The target is thymidine kinase from Vallitalea, or possibly one domain of it.

Target sequence: MINVITGPINSGKTSKMIKSYERIQKGDGFVSIKNMERDKVHSYEIMQLSNRKKQLFILREDYLTKDWCESYKMGHYSFSTPVLEHIENTIRELIKSRVTPIYLDEIGRLELQNKCFHKILVELLNSECELYITVREDFLDDLINKYNLTGKINVIYV

Starting minibinder: MTKKIEVTLTKEEFIEHVKKSAFNPSGLKESDIEQIGKGNDEYVSMVMLNLDGVDYDIYEVEKDEDGNYIVTFYVEVEN

Predicted complex (target, then binder):
Amino acid sequence: MINVITGPINSGKTSKMIKSYERIQKGDGFVSIKNMERDKVHSYEIMQLSNRKKQLFILREDYLTKDWCESYKMGHYSFSTPVLEHIENTIRELIKSRVTPIYLDEIGRLELQNKCFHKILVELLNSECELYITVREDFLDDLINKYNLTGKINVIYV
Amino acid sequence: MTKKIEVTLTKEEFIEHVKKSAFNPSGLKESDIEQIGKGNDEYVSMVMLNLDGVDYDIYEVEKDEDGNYIVTFYVEVEN
Repeated sequence: MINVITGPINSGKTSKMIKSYERIQKGDGFVSIKNMERDKVHSYEIMQLSNRKKQLFILREDYLTKDWCESYKMGHYSFSTPVLEHIENTIRELIKSRVTPIYLDEIGRLELQNKCFHKILVELLNSECELYITVREDFLDDLINKYNLTGKINVIYV
Repeated sequence: MTKKIEVTLTKEEFIEHVKKSAFNPSGLKESDIEQIGKGNDEYVSMVMLNLDGVDYDIYEVEKDEDGNYIVTFYVEVEN
């Protein structure tokens, strides 16, 4: 079963995903932690639910360091290739071990472009694992169309 | 090498050039357009600007005194 948590920007989609993990007390996955500096986004960290370990995944370009390994630039954001590969490899291990549900936060425009989490999302959709994803409401119909999800999802509005 | 490009568009032109991109959300609302015009990072990052069939990731948006959208993006150029 595929569960899609959706709503406007800042509607509590990530909080809802974390609360679902805490209630179900099974599975594993990744949530996105936004870090603000004043009125701008500084960075996004990715946190694994089972161990609460965080890695810096996305940086606003203003804050790049010389040792940052970029995989993709989107506007003023830079994405870490090593962290993306870690997320993908961890999720592949979860699928192989039949860990369920699997949680993956922040599906959106990049996935519609076949970037970021697209490849691992396809693998998840072809697996037997129960899935929880978050999607901004603006992209919900686009997601359904791209991945042929009509009639296959449980939508959770927040 | 990248080159900074800045274009000034009326609100109506901005919406037109956003709607031309297949990667932009079909559920885009008027309130989203207003937030993009304020330069809100999370809203600016949700859309690409399509100019002459090419999609650009937007770096920054500001509004001028007349309500026009001043859109900044970068392109790769040969030395």

All structures and effects described here are computed predictions, and real binding may differ.

The first mutant combines D32S and S45Q in the binder. D32, in helix 2, lies near the like charge of target D138, while S45, in helix 3, rests against target Y77 and hydrogen bonds through its backbone to target R109. The pair is predicted to be advantageous and becomes the baseline. S32 hydrogen bonds to D138, and Q45 keeps the old contacts while also reaching target M74. Relief of charge repulsion and a longer reach are both plausible reasons, though their shares cannot be separated.

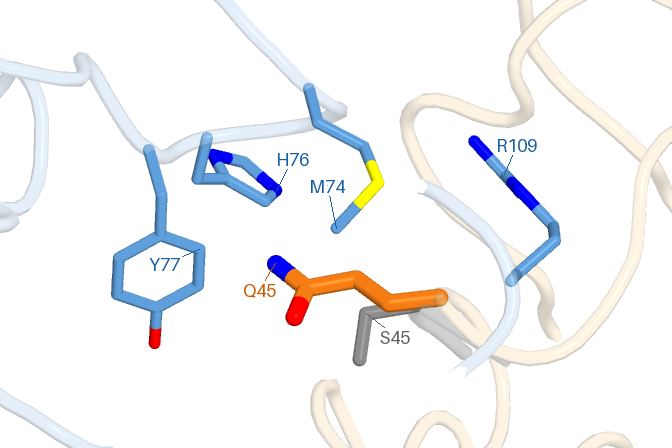
S45Q with target M74, H76, Y77 and R109, showing the old side chain in gray, the new one in orange and target residues in blue. Each close-up shows one of several predicted models, with close polar atoms joined by dashes; a bond that most other predictions lack is treated as absent in the text.

D41E is next paired with I70V. Binder D41 forms a salt bridge with target R60 and both packs against and hydrogen bonds to target Y77, whereas I70 has no lasting target contact. The prediction is that this mutant is damaging, so the baseline stands. E41 keeps the salt bridge and hydrogen bond, and its packing shifts to target H76. These similar contacts do not explain the loss.

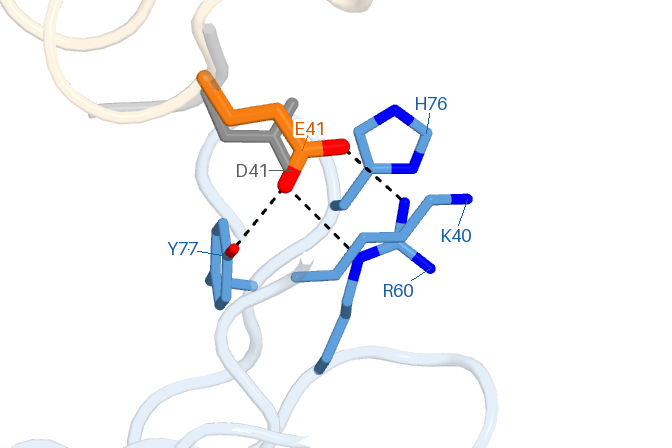
D41E with target K40, R60, H76 and Y77.

D57M and E60L replace two binder acids with hydrophobic residues. D57, in a loop, pairs with target R109, and E60 only grazes target H76. Together the changes are predicted to be damaging. M57 lies against target G75, and L60 makes no stable contact. Methionine cannot balance the charge of arginine, so the missing salt bridge is a likely cost.

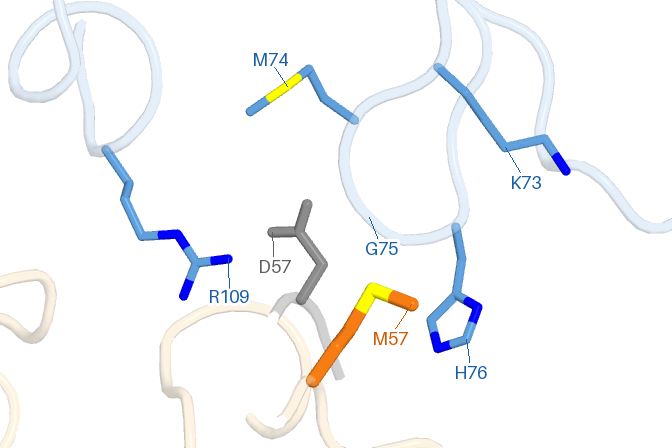
D57M with target K73, M74, G75, H76 and R109.

F23D and S26K fall in one binder loop. F23 packs against target L112 and Q113, and S26 hydrogen bonds to target D142 through both side chain and backbone. This combination is also predicted to be damaging. D23 touches only Q113, and K26 keeps only the backbone bond, forming no salt bridge despite its opposite charge. Losing a nonpolar ring and a well-placed hydroxyl could each contribute.

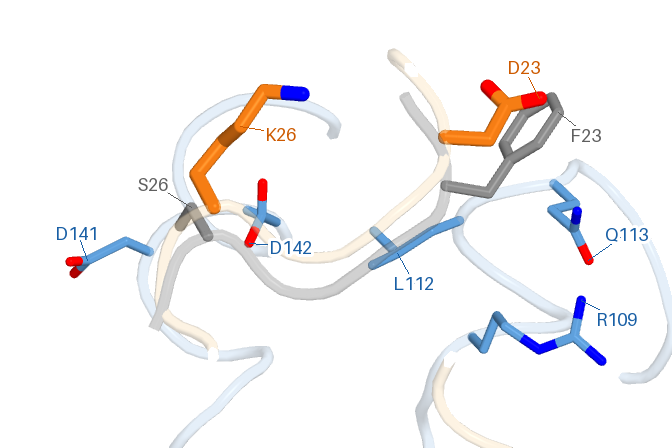
S26K and F23D with target R109, L112, Q113, D141 and D142.

In helix 3, D41P and Q45R alter the binder's partner for target R60 and Y77 and the glutamine lying against target M74 and Y77. The mutant is predicted to be severely damaging. R45 finds a hydrogen bond to target Y44 but leaves Y77, which P41 scarcely reaches. Proline offers R60 no charge and may also distort the helix.

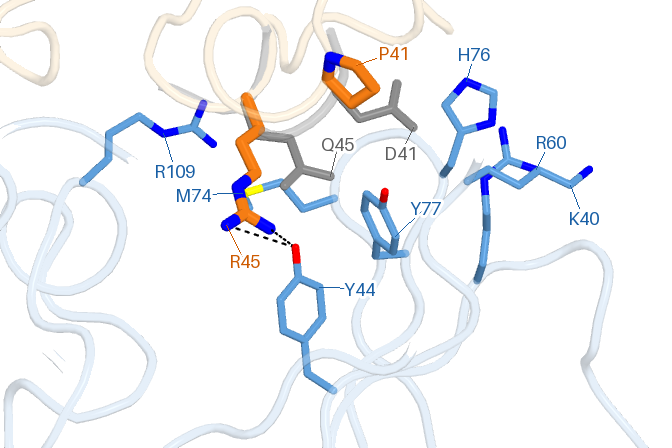
Q45R and D41P with target K40, Y44, R60, M74, H76, Y77 and R109.

Another mutant carries L28N and D57V. Binder L28 brushes target D138, and D57 supplies the salt bridge to target R109. The predicted effect is strongly damaging. The binder adopts a different pose, with V57 against target Y147 and N28 making no lasting contact. The salt bridge may help fix the original orientation, although L28 could also be supporting its own loop.

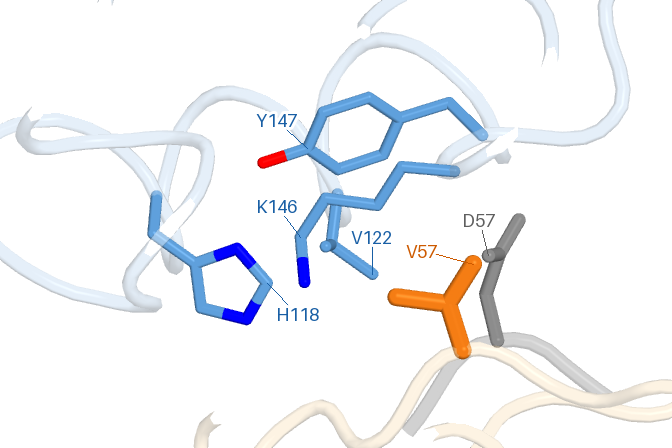
D57V with target H118, V122, K146 and Y147, the old binder overlaid on the new pose.

E42I comes with E60R. Binder E42 packs against target I9 and V41, forms a salt bridge with K34, and hydrogen bonds to Y44 and, through its backbone, R136. Binder E60 is at the fringe of target H76. These changes are predicted to be highly damaging. I42 packs against I9, K34 and V41 but makes none of the polar contacts, and R60 of the binder finds no steady partner. Nonpolar packing seems a poor substitute for a carboxylate beside lysine.

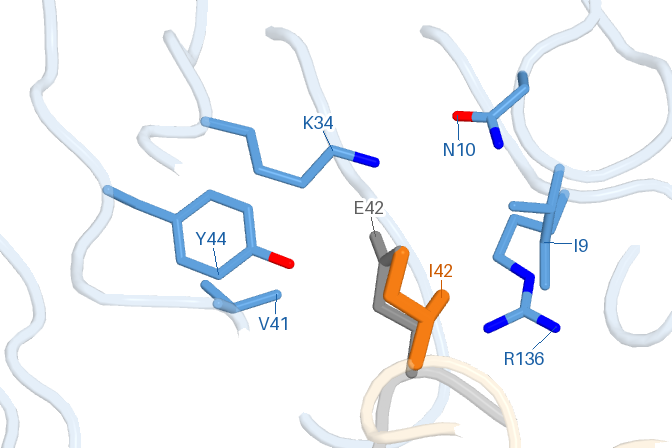
E42I with target I9, N10, K34, V41, Y44 and R136.

F23W enlarges the binder ring that lies on target L112 and Q113, while I58T changes a strand residue in faint contact with target G75. The pair is predicted to be very damaging. No reliable binding arrangement emerges, so new contacts cannot be read. Tryptophan may be too bulky, or threonine may weaken the binder's fold.

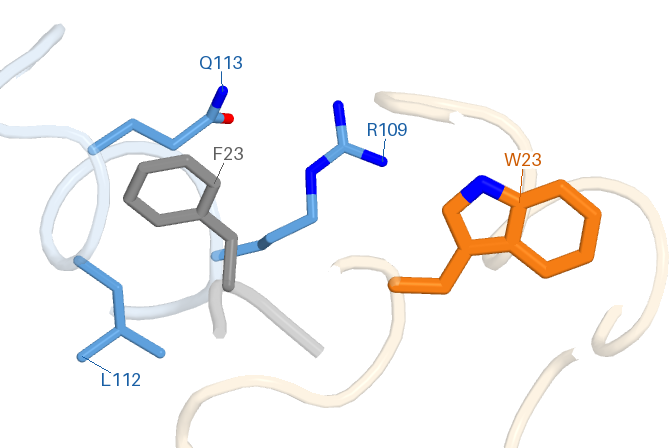
F23W overlaid on the baseline pose, with target R109, L112 and Q113.

G27K and K29I both alter the binder loop beside target D138. G27 shares a backbone-to-backbone hydrogen bond with that residue, and K29 lightly touches it and target E137. The mutant is predicted to be severely damaging, with the binder's placement left uncertain. Glycine permits backbone angles that lysine disfavors, and isoleucine suits acidic neighbors poorly, so either could be responsible.

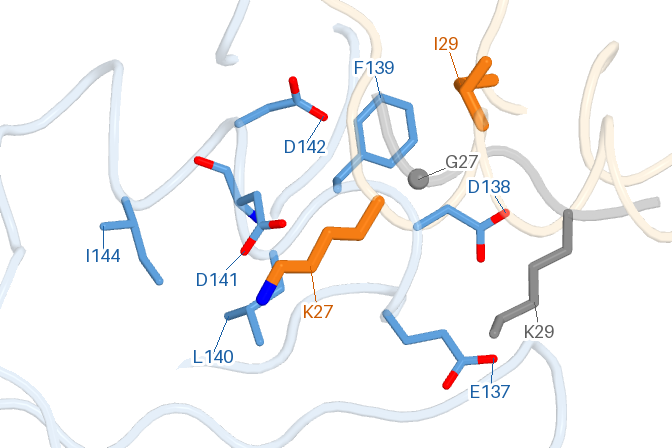
K29I and G27K overlaid on the baseline pose, with target E137, D138, F139, L140, D141, D142 and I144.

K29Y is combined with D57E, changing the binder lysine near target E137 and D138 and lengthening the acid paired with target R109. Here too the prediction is strongly damaging, and no dependable complex is found. Keeping the charge at position 57 is not enough in this pairing, perhaps because of the extra length or the tyrosine at 29.

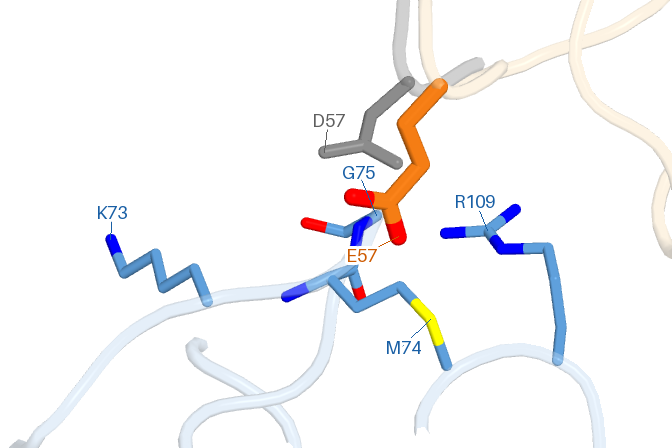
D57E overlaid on the baseline pose, with target K73, M74, G75 and R109.

P25Y and Y59S add an aromatic ring at one binder site and remove one at another. P25 sits against target D138 and F139, while Y59, in strand 4, packs against target E61, G75 and H76 and hydrogen bonds to E61 and H76. The exchange is predicted to be highly damaging. Y25 keeps its packing and adds a hydrogen bond to D138, but S59 hardly reaches target R60 and H76. The loss of tyrosine's broad contact is the more evident explanation.

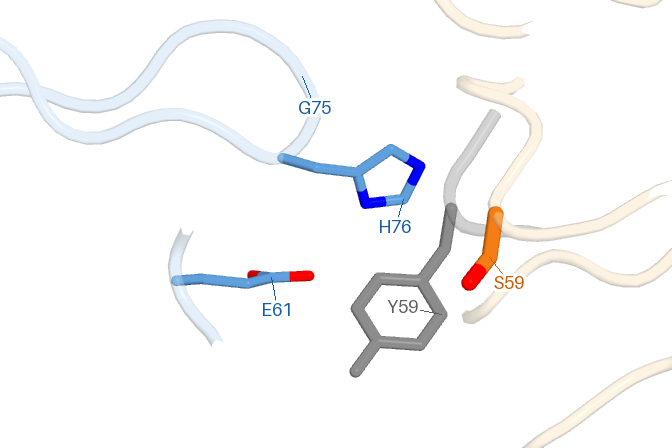
Y59S with target E61, G75 and H76.

K29N and V47A shorten two binder loop residues. K29 skims target E137 and D138, and the backbone of V47 hydrogen bonds to target R109. Their combined effect is predicted to be very damaging. A47 retains its bond, N29 has no steady contact, and binder Q45 leaves target M74. Such small shifts do not account for so large an effect, which may involve the lost positive charge or packing within the binder.

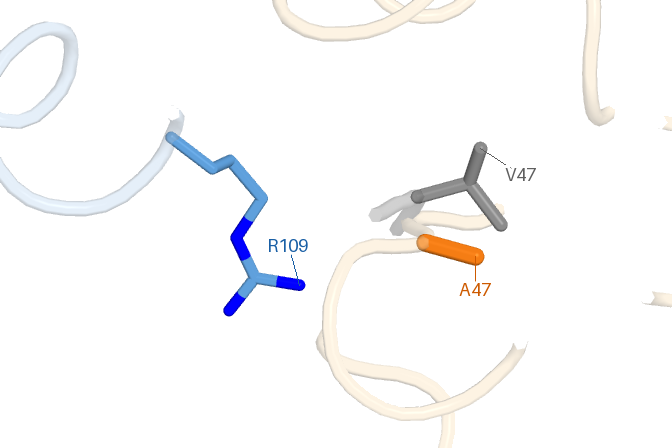
V47A with target R109.

D41V and E42L make the two adjacent acids of binder helix 3 hydrophobic. They form salt bridges with target R60 and K34, respectively, and hydrogen bond to target Y77 and Y44. The mutant is predicted to be severely damaging and yields no trustworthy pose. Leaving both basic residues without their partners is a likely cause.

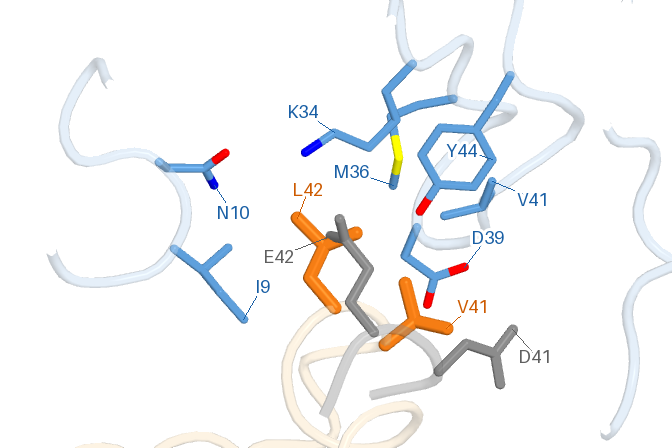
E42L and D41V with target I9, N10, K34, M36, D39, V41 and Y44.

G37L, in binder helix 2, and F73Y, in strand 5, change residues that make no lasting contact with the target. This mutant is predicted to be advantageous and becomes the new baseline. Neither new residue engages the target, but binder K4 gains a salt bridge with target E61, and the backbone bond to target D138 passes from G27 to K29. Some packing is gained and some lost. The benefit may be indirect, since leucine generally favors a helix more than glycine does.

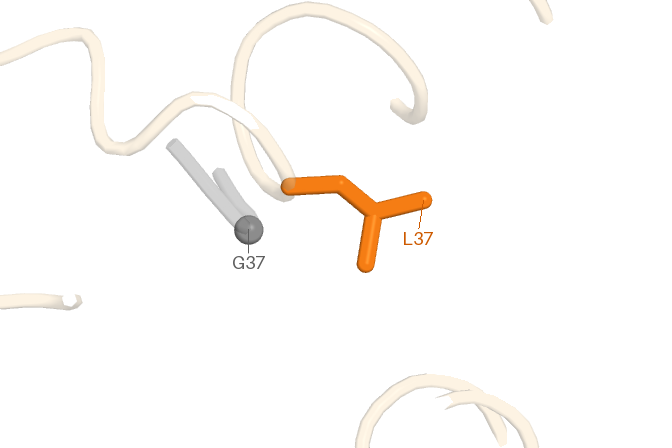
G37L, with no target residue near enough to be drawn.

On this baseline, D41E is paired with V44I. Binder D41 now touches target K40, pairs with R60 and hydrogen bonds to H76, while binder V44 has no steady target contact. The combination is predicted to be strongly damaging, and the binder cannot be placed with confidence. A larger residue at 44 might crowd helix 3, but there are no contacts to show which change is responsible.

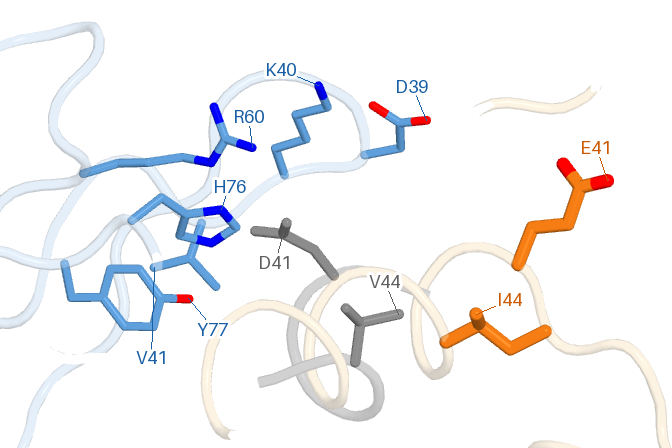
D41E and V44I overlaid on the baseline pose, with target D39, K40, V41, R60, H76 and Y77.

P25F and E42M follow. Binder P25 lies against target D138 and F139, and E42 packs among target I9, K34 and V41 while forming its salt bridge with K34. The pair is predicted to be highly damaging, with no reliable pose. Like the other replacements at 42, methionine lacks the negative charge, and removing proline may also loosen the loop.

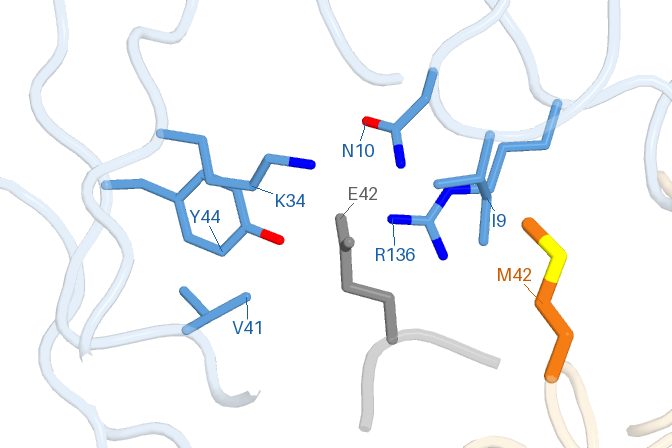
E42M overlaid on the baseline pose, with target I9, N10, K34, V41, Y44 and R136.

M46A and Y59F each trim a binder side chain. M46 packs against target R136, D138 and F139, while Y59 hydrogen bonds to target D62 and meets H76 through packing and a backbone bond. The result is predicted to be very damaging, and the binding arrangement is unresolved. Alanine probably leaves a gap beside F139, and phenylalanine lacks the hydroxyl for a side-chain hydrogen bond.

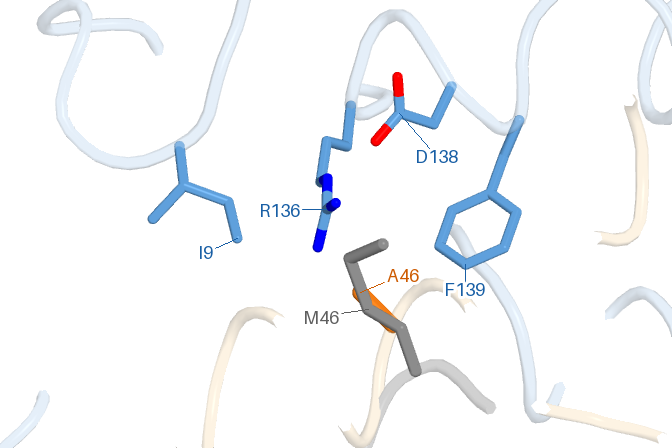
M46A with target I9, R136, D138 and F139.

N24A is combined with D41E. Binder N24 has no lasting target contact, and D41 engages target K40, R60 and H76. This mutant is predicted to be advantageous and replaces the baseline. A24 just reaches target D142, while E41 keeps the R60 salt bridge and hydrogen bonds to both H76 and Y77. Binder F23 regains target L112 and G27 regains its bond to target D138, although the K4 salt bridge disappears. Because D41E also appears in two damaging mutants, the gain may come from N24A settling its loop, or from the combination.

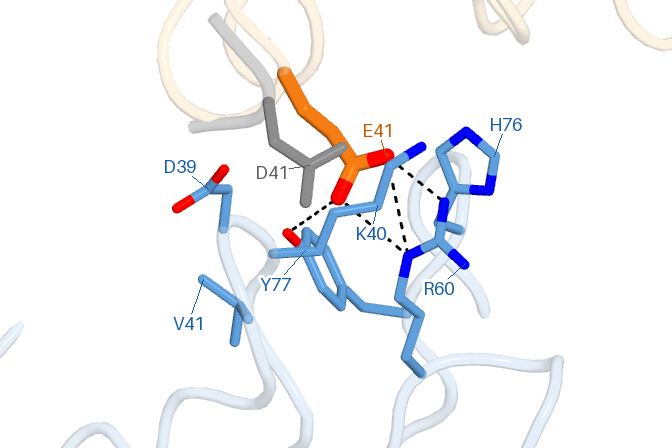
D41E with target D39, K40, R60, H76 and Y77.

This is the best design overall, carrying N24A, D32S, G37L, D41E, S45Q and F73Y. It is predicted to be far better than the starting minibinder, and its interface is modelled with confidence.

Final sequence: MTKKIEVTLTKEEFIEHVKKSAFAPSGLKESSIEQILKGNEEYVQMVMLNLDGVDYDIYEVEKDEDGNYIVTYYVEVEN

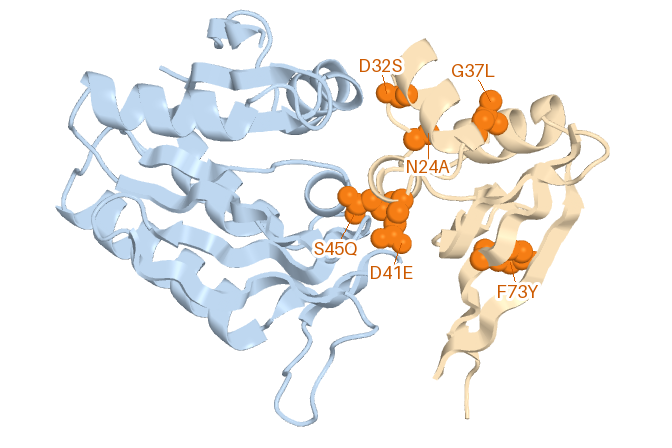
The whole final complex, with the target in pale blue, the binder in pale orange and side chains that differ from the start as orange spheres.

For this target, the predictions favor binder acids facing three basic residues: glutamate or aspartate at 41 for target R60, glutamate at 42 for target K34, and aspartate at 57 for target R109. Around target D138 and D142 they favor small hydrogen-bonding side chains, S32 and S26, supported by a loop that keeps P25, G27 and K29. Packing comes from binder F23 on target L112 and Q113, M46 on target F139 and its neighbors, Q45 on target Y77, and Y59 on target H76.

The predictions disfavor hydrophobic replacements for the three acids, larger rings at 23 and 25, and trimming of M46 or Y59, while an acid facing target D138 also seems best avoided. Every change was made as part of a pair, so these preferences are inferences about single positions, and residues away from the interface may matter as well.